Client: The target is the Tetracyclin repressor-like C-terminal domain-containing protein from Actinomycetota: MLDSEQRRTFAALADVLIPASGPMPSATAAGVPEALIDQVLGYRPDLAETFAGAVASCAGQGPEAALDELAARRPDQFQALTLLTAGAYFLSPQVKSALPYDSPPRAAHDDTDAYVDMLVDVVERGFPTA

The starting nanobody, numbered sequentially along its chain, is: EVQLVESGGGLVQPGRSLTLSCAASGFTISIFIMGWYRQAPGKQRELVAAISGDRTNYADSVKGRFTISRDNAKNSIYLQMNSLRPEDTALYYCARGSIVGASNIGVWGQGTQVTVSS

Predicted complex (target, then binder):
Amino acid sequence: MLDSEQRRTFAALADVLIPASGPMPSATAAGVPEALIDQVLGYRPDLAETFAGAVASCAGQGPEAALDELAARRPDQFQALTLLTAGAYFLSPQVKSALPYDSPPRAAHDDTDAYVDMLVDVVERGFPTA
Amino acid sequence: EVQLVESGGGLVQPGRSLTLSCAASGFTISIFIMGWYRQAPGKQRELVAAISGDRTNYADSVKGRFTISRDNAKNSIYLQMNSLRPEDTALYYCARGSIVGASNIGVWGQGTQVTVSS
Repeated sequence: MLDSEQRRTFAALADVLIPASGPMPSATAAGVPEALIDQVLGYRPDLAETFAGAVASCAGQGPEAALDELAARRPDQFQALTLLTAGAYFLSPQVKSALPYDSPPRAAHDDTDAYVDMLVDVVERGFPTA
Repeated sequence: EVQLVESGGGLVQPGRSLTLSCAASGFTISIFIMGWYRQAPGKQRELVAAISGDRTNYADSVKGRFTISRDNAKNSIYLQMNSLRPEDTALYYCARGSIVGASNIGVWGQGTQVTVSS
């Protein structure tokens, strides 16, 4: 479980990774740094230490610069951070209600088109051993 | 200052190719989903292609014809457009998205015009 300093650091990182966009909330507005990230860490305890290392590496820095350095120097930590952040985001009831789940995708003008395809890629990567 | 600058547009005949470039400054593209969008006259802006890490995604209308790529050393993304059709005529924009979507938080370039005409 994250302590309060780790949550503050993570909240700043999460909002750089997932800012608000149209009807879609930011990571903090979706509740990601609160209960949702703890829930996802419970689902993926194998990534918990790597995630905590990522957050610790970014402390005391501007969050964009910290993420840039993390991605370059520790791609394993960056991947755990982004995977768990995205996973927590999609657990949010606010996010689920904002998704256009009953509409067919329009040819690339829908703000969520790339997100839907990225979600498929994240799910494929997240399956163990497969 | 965060900026995106597109280039490479022009007038071409159907069936020809163009390469668009987008140079980013003020941030590092490697940590974001980056994308190309286009807006034809009288239509809404639509996603054409997006790239995040080694993953790419394309609109159905351009799959097999367009290729997005990234050069982290030049902090730039590209769109290779082959087999161009008149319906590809549009103002093409580069955009910075999030890790969960290509649409963005308001970081767009000014656009580069592509016109495909006989």

Consultant: All structures and binding effects here come from computation rather than measurement.

Client: Does R96Q in the binder weaken its interaction with the target?

Consultant: Yes, the predicted interaction is far weaker. R96, in the binder's CDR3 loop, forms a salt bridge with target E64, and with glutamine no reliable binding mode emerges. Glutamine is polar but neutral, so the lost charge pairing is the likely cause. The starting sequence remains the working design.

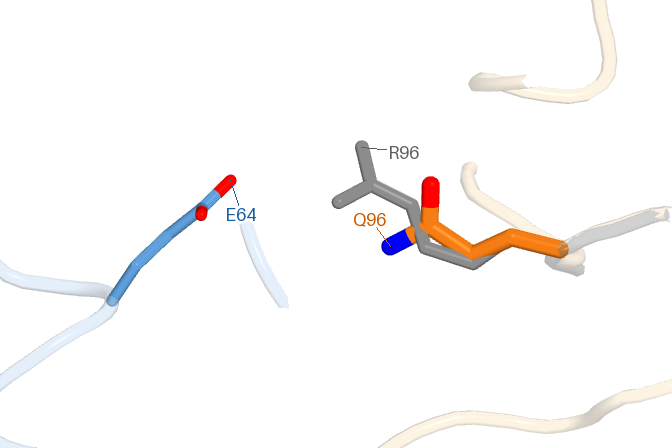
R96Q near target E64, with the old side chain in gray, the new one in orange and the target in blue. Each close-up shows one of several predicted models, with close polar atoms joined by dashes; a bond that most other predictions lack is treated as absent in the text.

Client: I'm thinking about G101P for the binder. Is it worth it?

Consultant: Probably not; binding is predicted to fall. G101 in CDR3 only grazes target Y115, and the proline design has no dependable placement. Proline restricts the backbone, so it may prevent a loop shape that glycine allows.

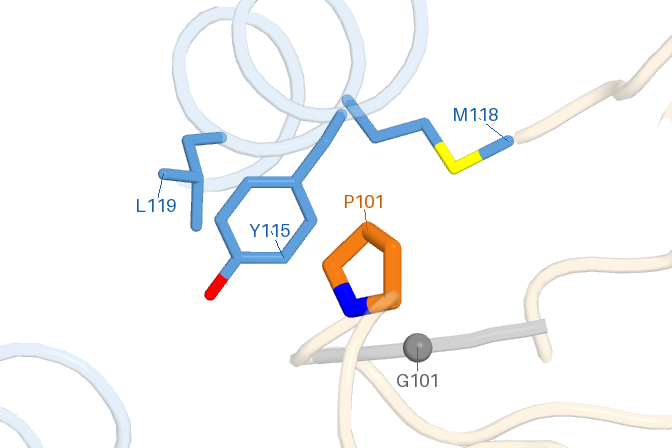
G101P with target Y115, M118 and L119.

Client: Predict the consequence of I99Y for target engagement.

Consultant: Probably weaker engagement. I99 in CDR3 makes a backbone-to-backbone hydrogen bond with target L17 and nestles against L17, I18, T82 and T85. With tyrosine the docking becomes uncertain, perhaps because the larger ring fits this space poorly.

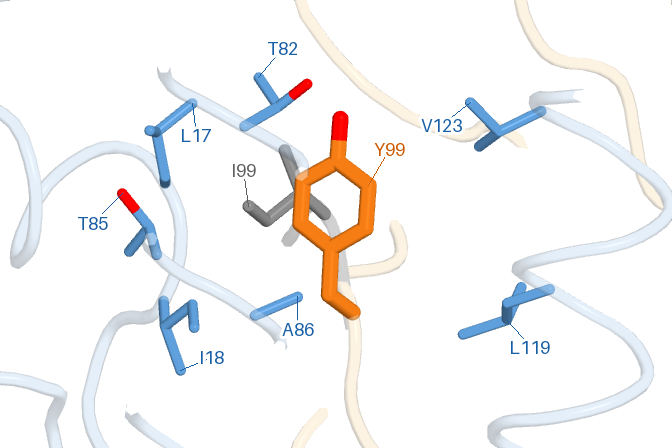
I99Y among target L17, I18, T82 and T85.

Client: Does A59F weaken the interaction?

Consultant: No, the modelled interaction tightens greatly, and A59F joins the working design. Neither alanine nor phenylalanine holds a steady target contact at this CDR2 position in this comparison. The binder shifts, bringing its I31 against target A71 while its T28 stops packing against target D68. The benefit may be indirect; contacts at position 59 do not explain it.

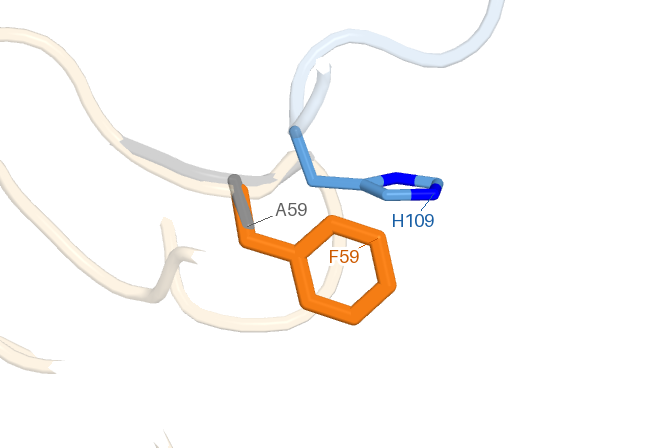
A59F with target H109.

Client: Is N57Y worth adding on top of that?

Consultant: Probably not; binding is predicted to drop sharply. N57 in CDR2 lightly brushes target D113, A114 and D117, and the tyrosine design finds no convincing arrangement. A small polar side chain may suit this acidic edge better than a bulky ring.

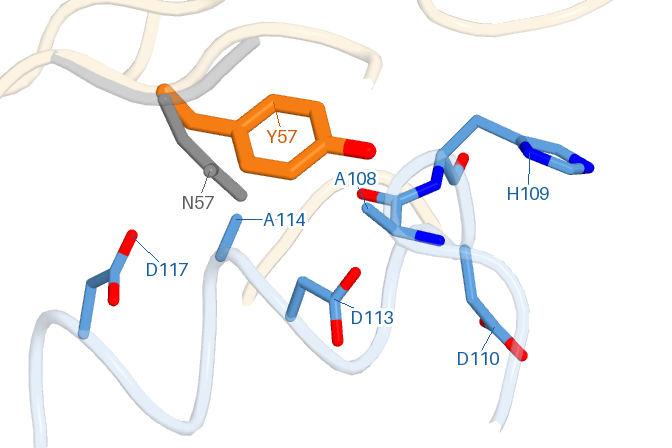
N57Y near target D113, A114 and D117.

Client: What does R55F do to target engagement?

Consultant: Much weaker engagement is expected. R55 in CDR2 forms a salt bridge with target D121, hydrogen bonds to the backbone of D117 and rests against V120. Phenylalanine can supply neither polar interaction, which plausibly explains why this design cannot be placed reliably.

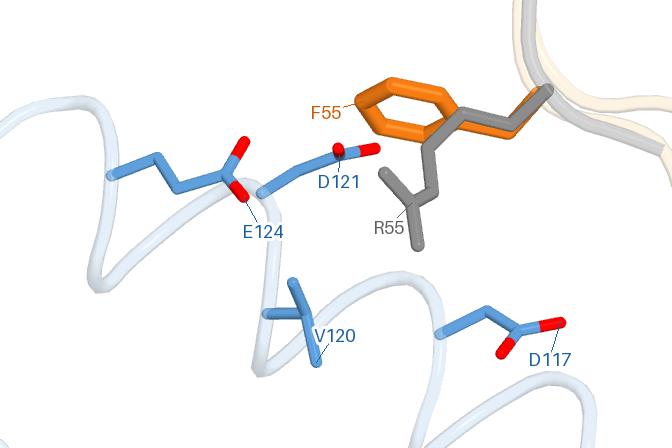
R55F with target D117, V120 and D121.

Client: Does R55Y weaken the interaction?

Consultant: Yes, it greatly weakens the predicted interaction, again leaving no clear binding mode. Tyrosine's hydroxyl can donate a hydrogen bond, but it brings no positive charge for target D121. The two aromatic replacements together suggest that arginine's charge and flexible reach matter here.

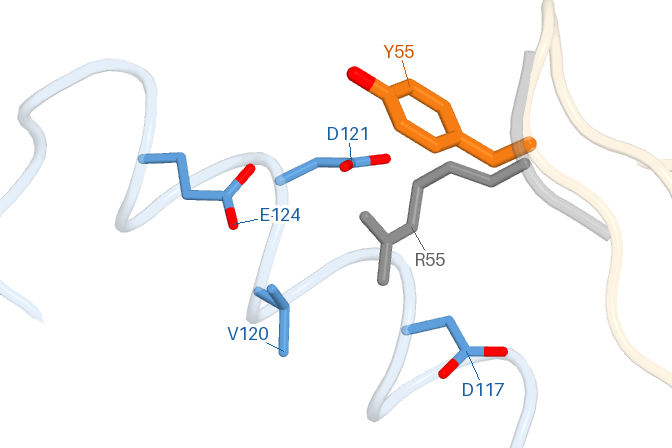
R55Y with target D117, V120 and D121.

Client: Would S98W be worthwhile?

Consultant: Probably not; a large loss of binding is predicted. S98 in CDR3 makes only glancing contact with target L17, I18, P19 and Y115. With tryptophan the complex is poorly defined, possibly because there is too little room for its double ring.

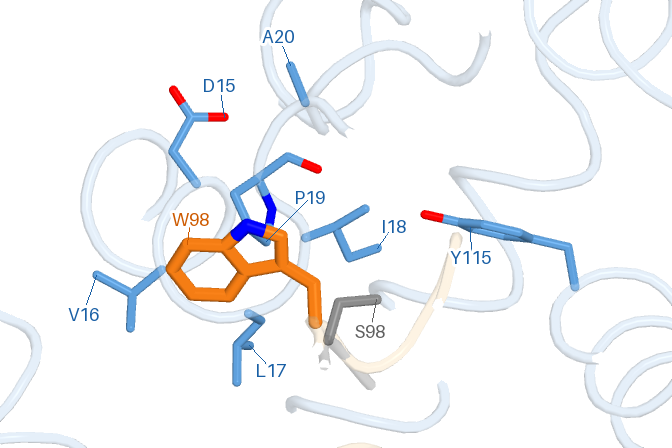
S98W beside target L17, I18, P19 and Y115.

Client: Predict the consequence of S103Y.

Consultant: Probably far weaker engagement. S103 in CDR3 hydrogen bonds to target S21 and sits against D111, whereas tyrosine lies against target F90, L99, P100 and V122 as the binder moves. Binder S30 takes over from T28 in hydrogen bonding to target D68, while binder I31 and F32 lose their packing with target A71 and V16, respectively. The new hydrophobic contacts apparently cannot repay what is given up.

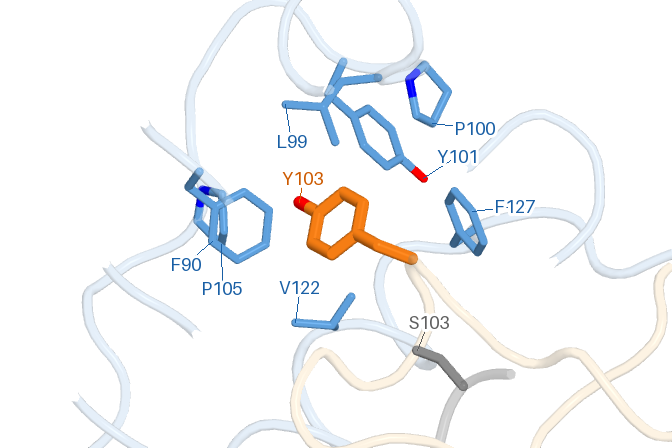
S103Y with target F90, L99, P100 and V122.

Client: Does S98G weaken the interaction?

Consultant: Yes, the computed interaction is much weaker. Glycine removes the small side chain beside target I18 and P19, and the binder's placement becomes doubtful. It may also loosen the loop. Since tryptophan fares badly too, serine may offer a useful balance of compactness and backbone restraint.

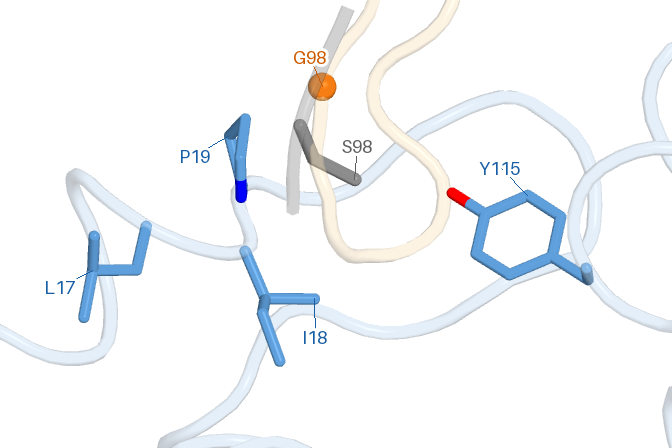
S98G beside target L17, I18, P19 and Y115.

Client: I'm considering I99V. Is it worth it?

Consultant: Probably not; binding is predicted to fall steeply. Valine is just one carbon smaller, yet the fit against target L17, I18, T82 and T85 gives way to an uncertain complex. Taken with I99Y, this suggests a space closely matched to isoleucine's size and shape.

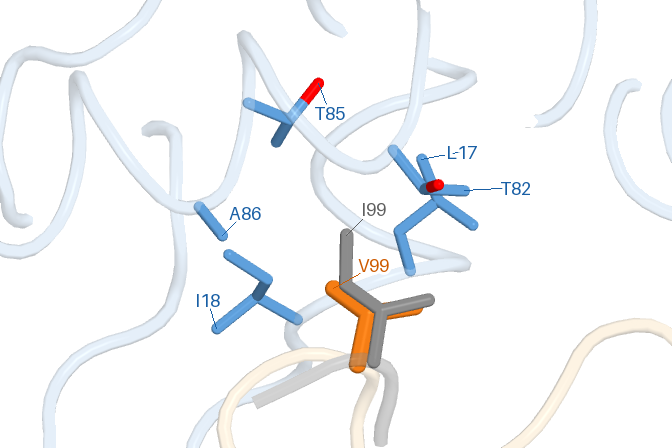
I99V among target L17, I18, T82, T85 and A86.

Client: How does V100I affect engagement?

Consultant: Weaker engagement is expected. V100 in CDR3 sits in a hydrophobic patch formed by target I18, A86, Y89, F90, Y115 and M118. Isoleucine keeps these contacts except for Y115. Its extra carbon may disturb the fit even though the chemistry is similar.

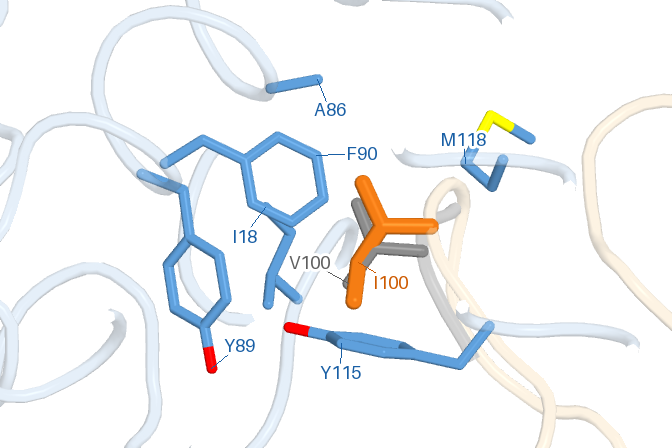
V100I among target I18, A86, Y89, F90, Y115 and M118.

Client: Does F32I weaken the interaction?

Consultant: Yes, by a wide margin in the prediction. F32 in CDR1 leans on target V16, and the isoleucine design has no trustworthy docking. Both side chains are hydrophobic, so the ring's reach or flat shape is probably what counts.

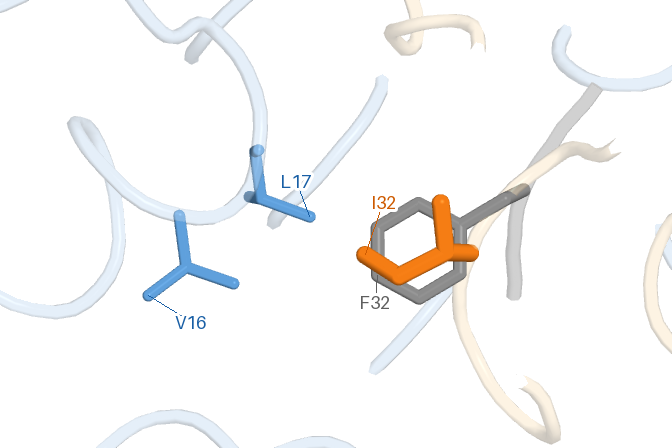
F32I next to target V16 and L17.

Client: Is N57V worth making?

Consultant: Probably not; predicted binding is far lower. Valine packs against target A114, which asparagine only skims, and binder L47 gains contact with target D111. These added contacts do not explain the loss. As with N57Y, a more hydrophobic residue may be unwelcome beside target D113 and D117.

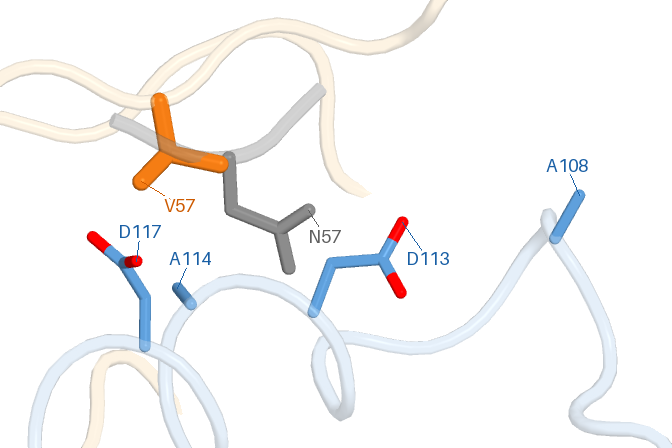
N57V near target A108, D113, A114 and D117.

Client: Predict what N104L does to engagement.

Consultant: Probably much weaker engagement. N104 in CDR3 has only marginal contact with target P19 and S21, yet leucine leaves the binding mode unresolved. Such light contacts say little about the cause, though leucine lacks the amide that could hydrogen bond to this target loop.

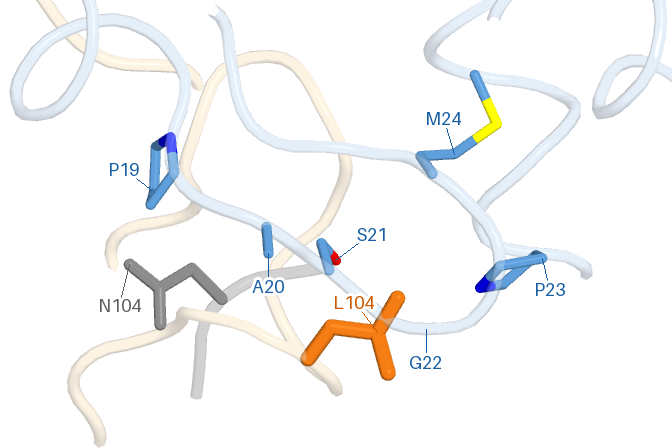
N104L along target P19, A20, S21 and M24.

Client: Does I105V weaken the interaction?

Consultant: No, the predicted interaction tightens, so I105V joins A59F in the working design. I105 in CDR3 has no lasting target contact, whereas V105 hydrogen bonds through its backbone to target S21. Binder S103 also gains a backbone hydrogen bond to that serine, and binder N104 meets target M24. The smaller side chain may let the two loops settle closer together.

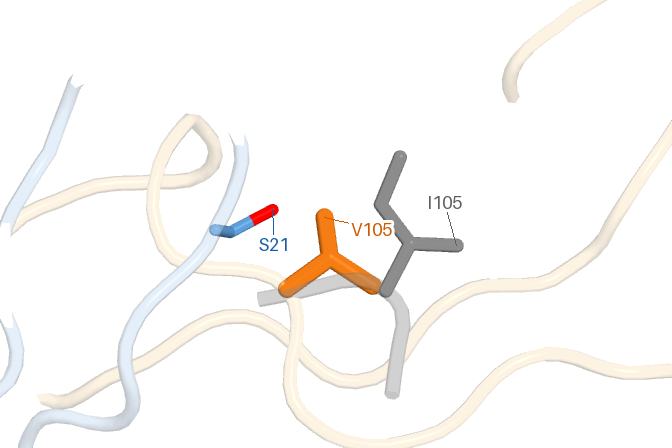
I105V with target S21.

Client: I'm thinking about I33Y. Is it worth it?

Consultant: Probably, yes. A gain in binding is predicted, and I33Y is kept in the working design. Neither isoleucine nor tyrosine at this CDR1 position touches the target consistently, so the contacts leave the gain unexplained.

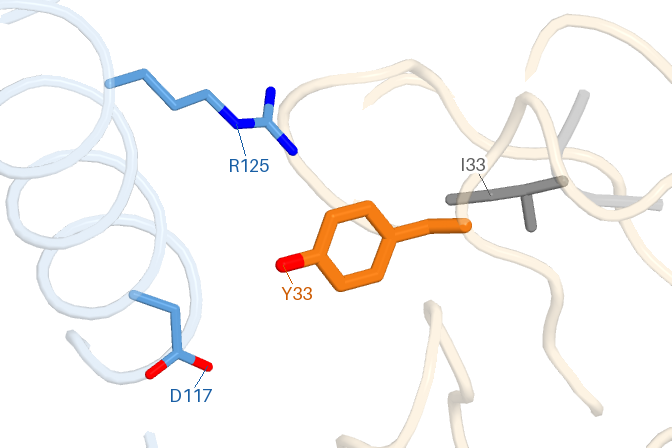
I33Y with target D117 and R125.

Client: Which design comes out best overall?

Consultant: The one carrying I33Y, A59F and I105V, which has a confidently modelled interface and is predicted to bind far better than the start: EVQLVESGGGLVQPGRSLTLSCAASGFTISIFYMGWYRQAPGKQRELVAAISGDRTNYFDSVKGRFTISRDNAKNSIYLQMNSLRPEDTALYYCARGSIVGASNVGVWGQGTQVTVSS

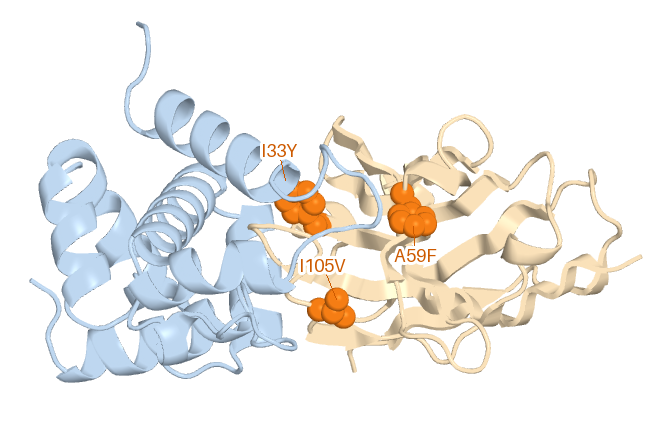
The whole final complex, with the target in pale blue, the binder in pale orange and the side chains of Y33, F59 and V105 as orange spheres.

Client: What does this target want from a binder?

Consultant: The predictions favor a closely fitted hydrophobic center in CDR3. That means isoleucine at binder position 99, against target L17, I18 and T82 with its backbone bonded to L17, and valine at 100, against target I18, A86, Y89, F90 and M118. CDR1 extends the packing, with I31 on target A71 and F78 and an aromatic F32 on target V16, while its T28 hydrogen bonds to target D68.

Around that center they favor arginines at binder positions 96 and 55. R96 pairs with target E64. R55 pairs with target D121 in an earlier working design, though that bridge is not among the final contacts. Small polar residues are preferred at binder positions 57, 98, 103 and 104. In the final model, binder S103 hydrogen bonds to target S21 and D102, and binder N104 to target Y89 and the backbone of P19 and P25.

They also favor binder V105, whose backbone reaches target S21; F59, which rests on target P105 in the final complex; and Y33, whose role is unclear. All three gains arise where the original residue has no steady target contact. The predictions argue against neutralizing the arginines, resizing I99 or V100, removing the ring at 32, placing proline at 101 or glycine at 98, and swapping the small polar residues for bulky or hydrophobic ones.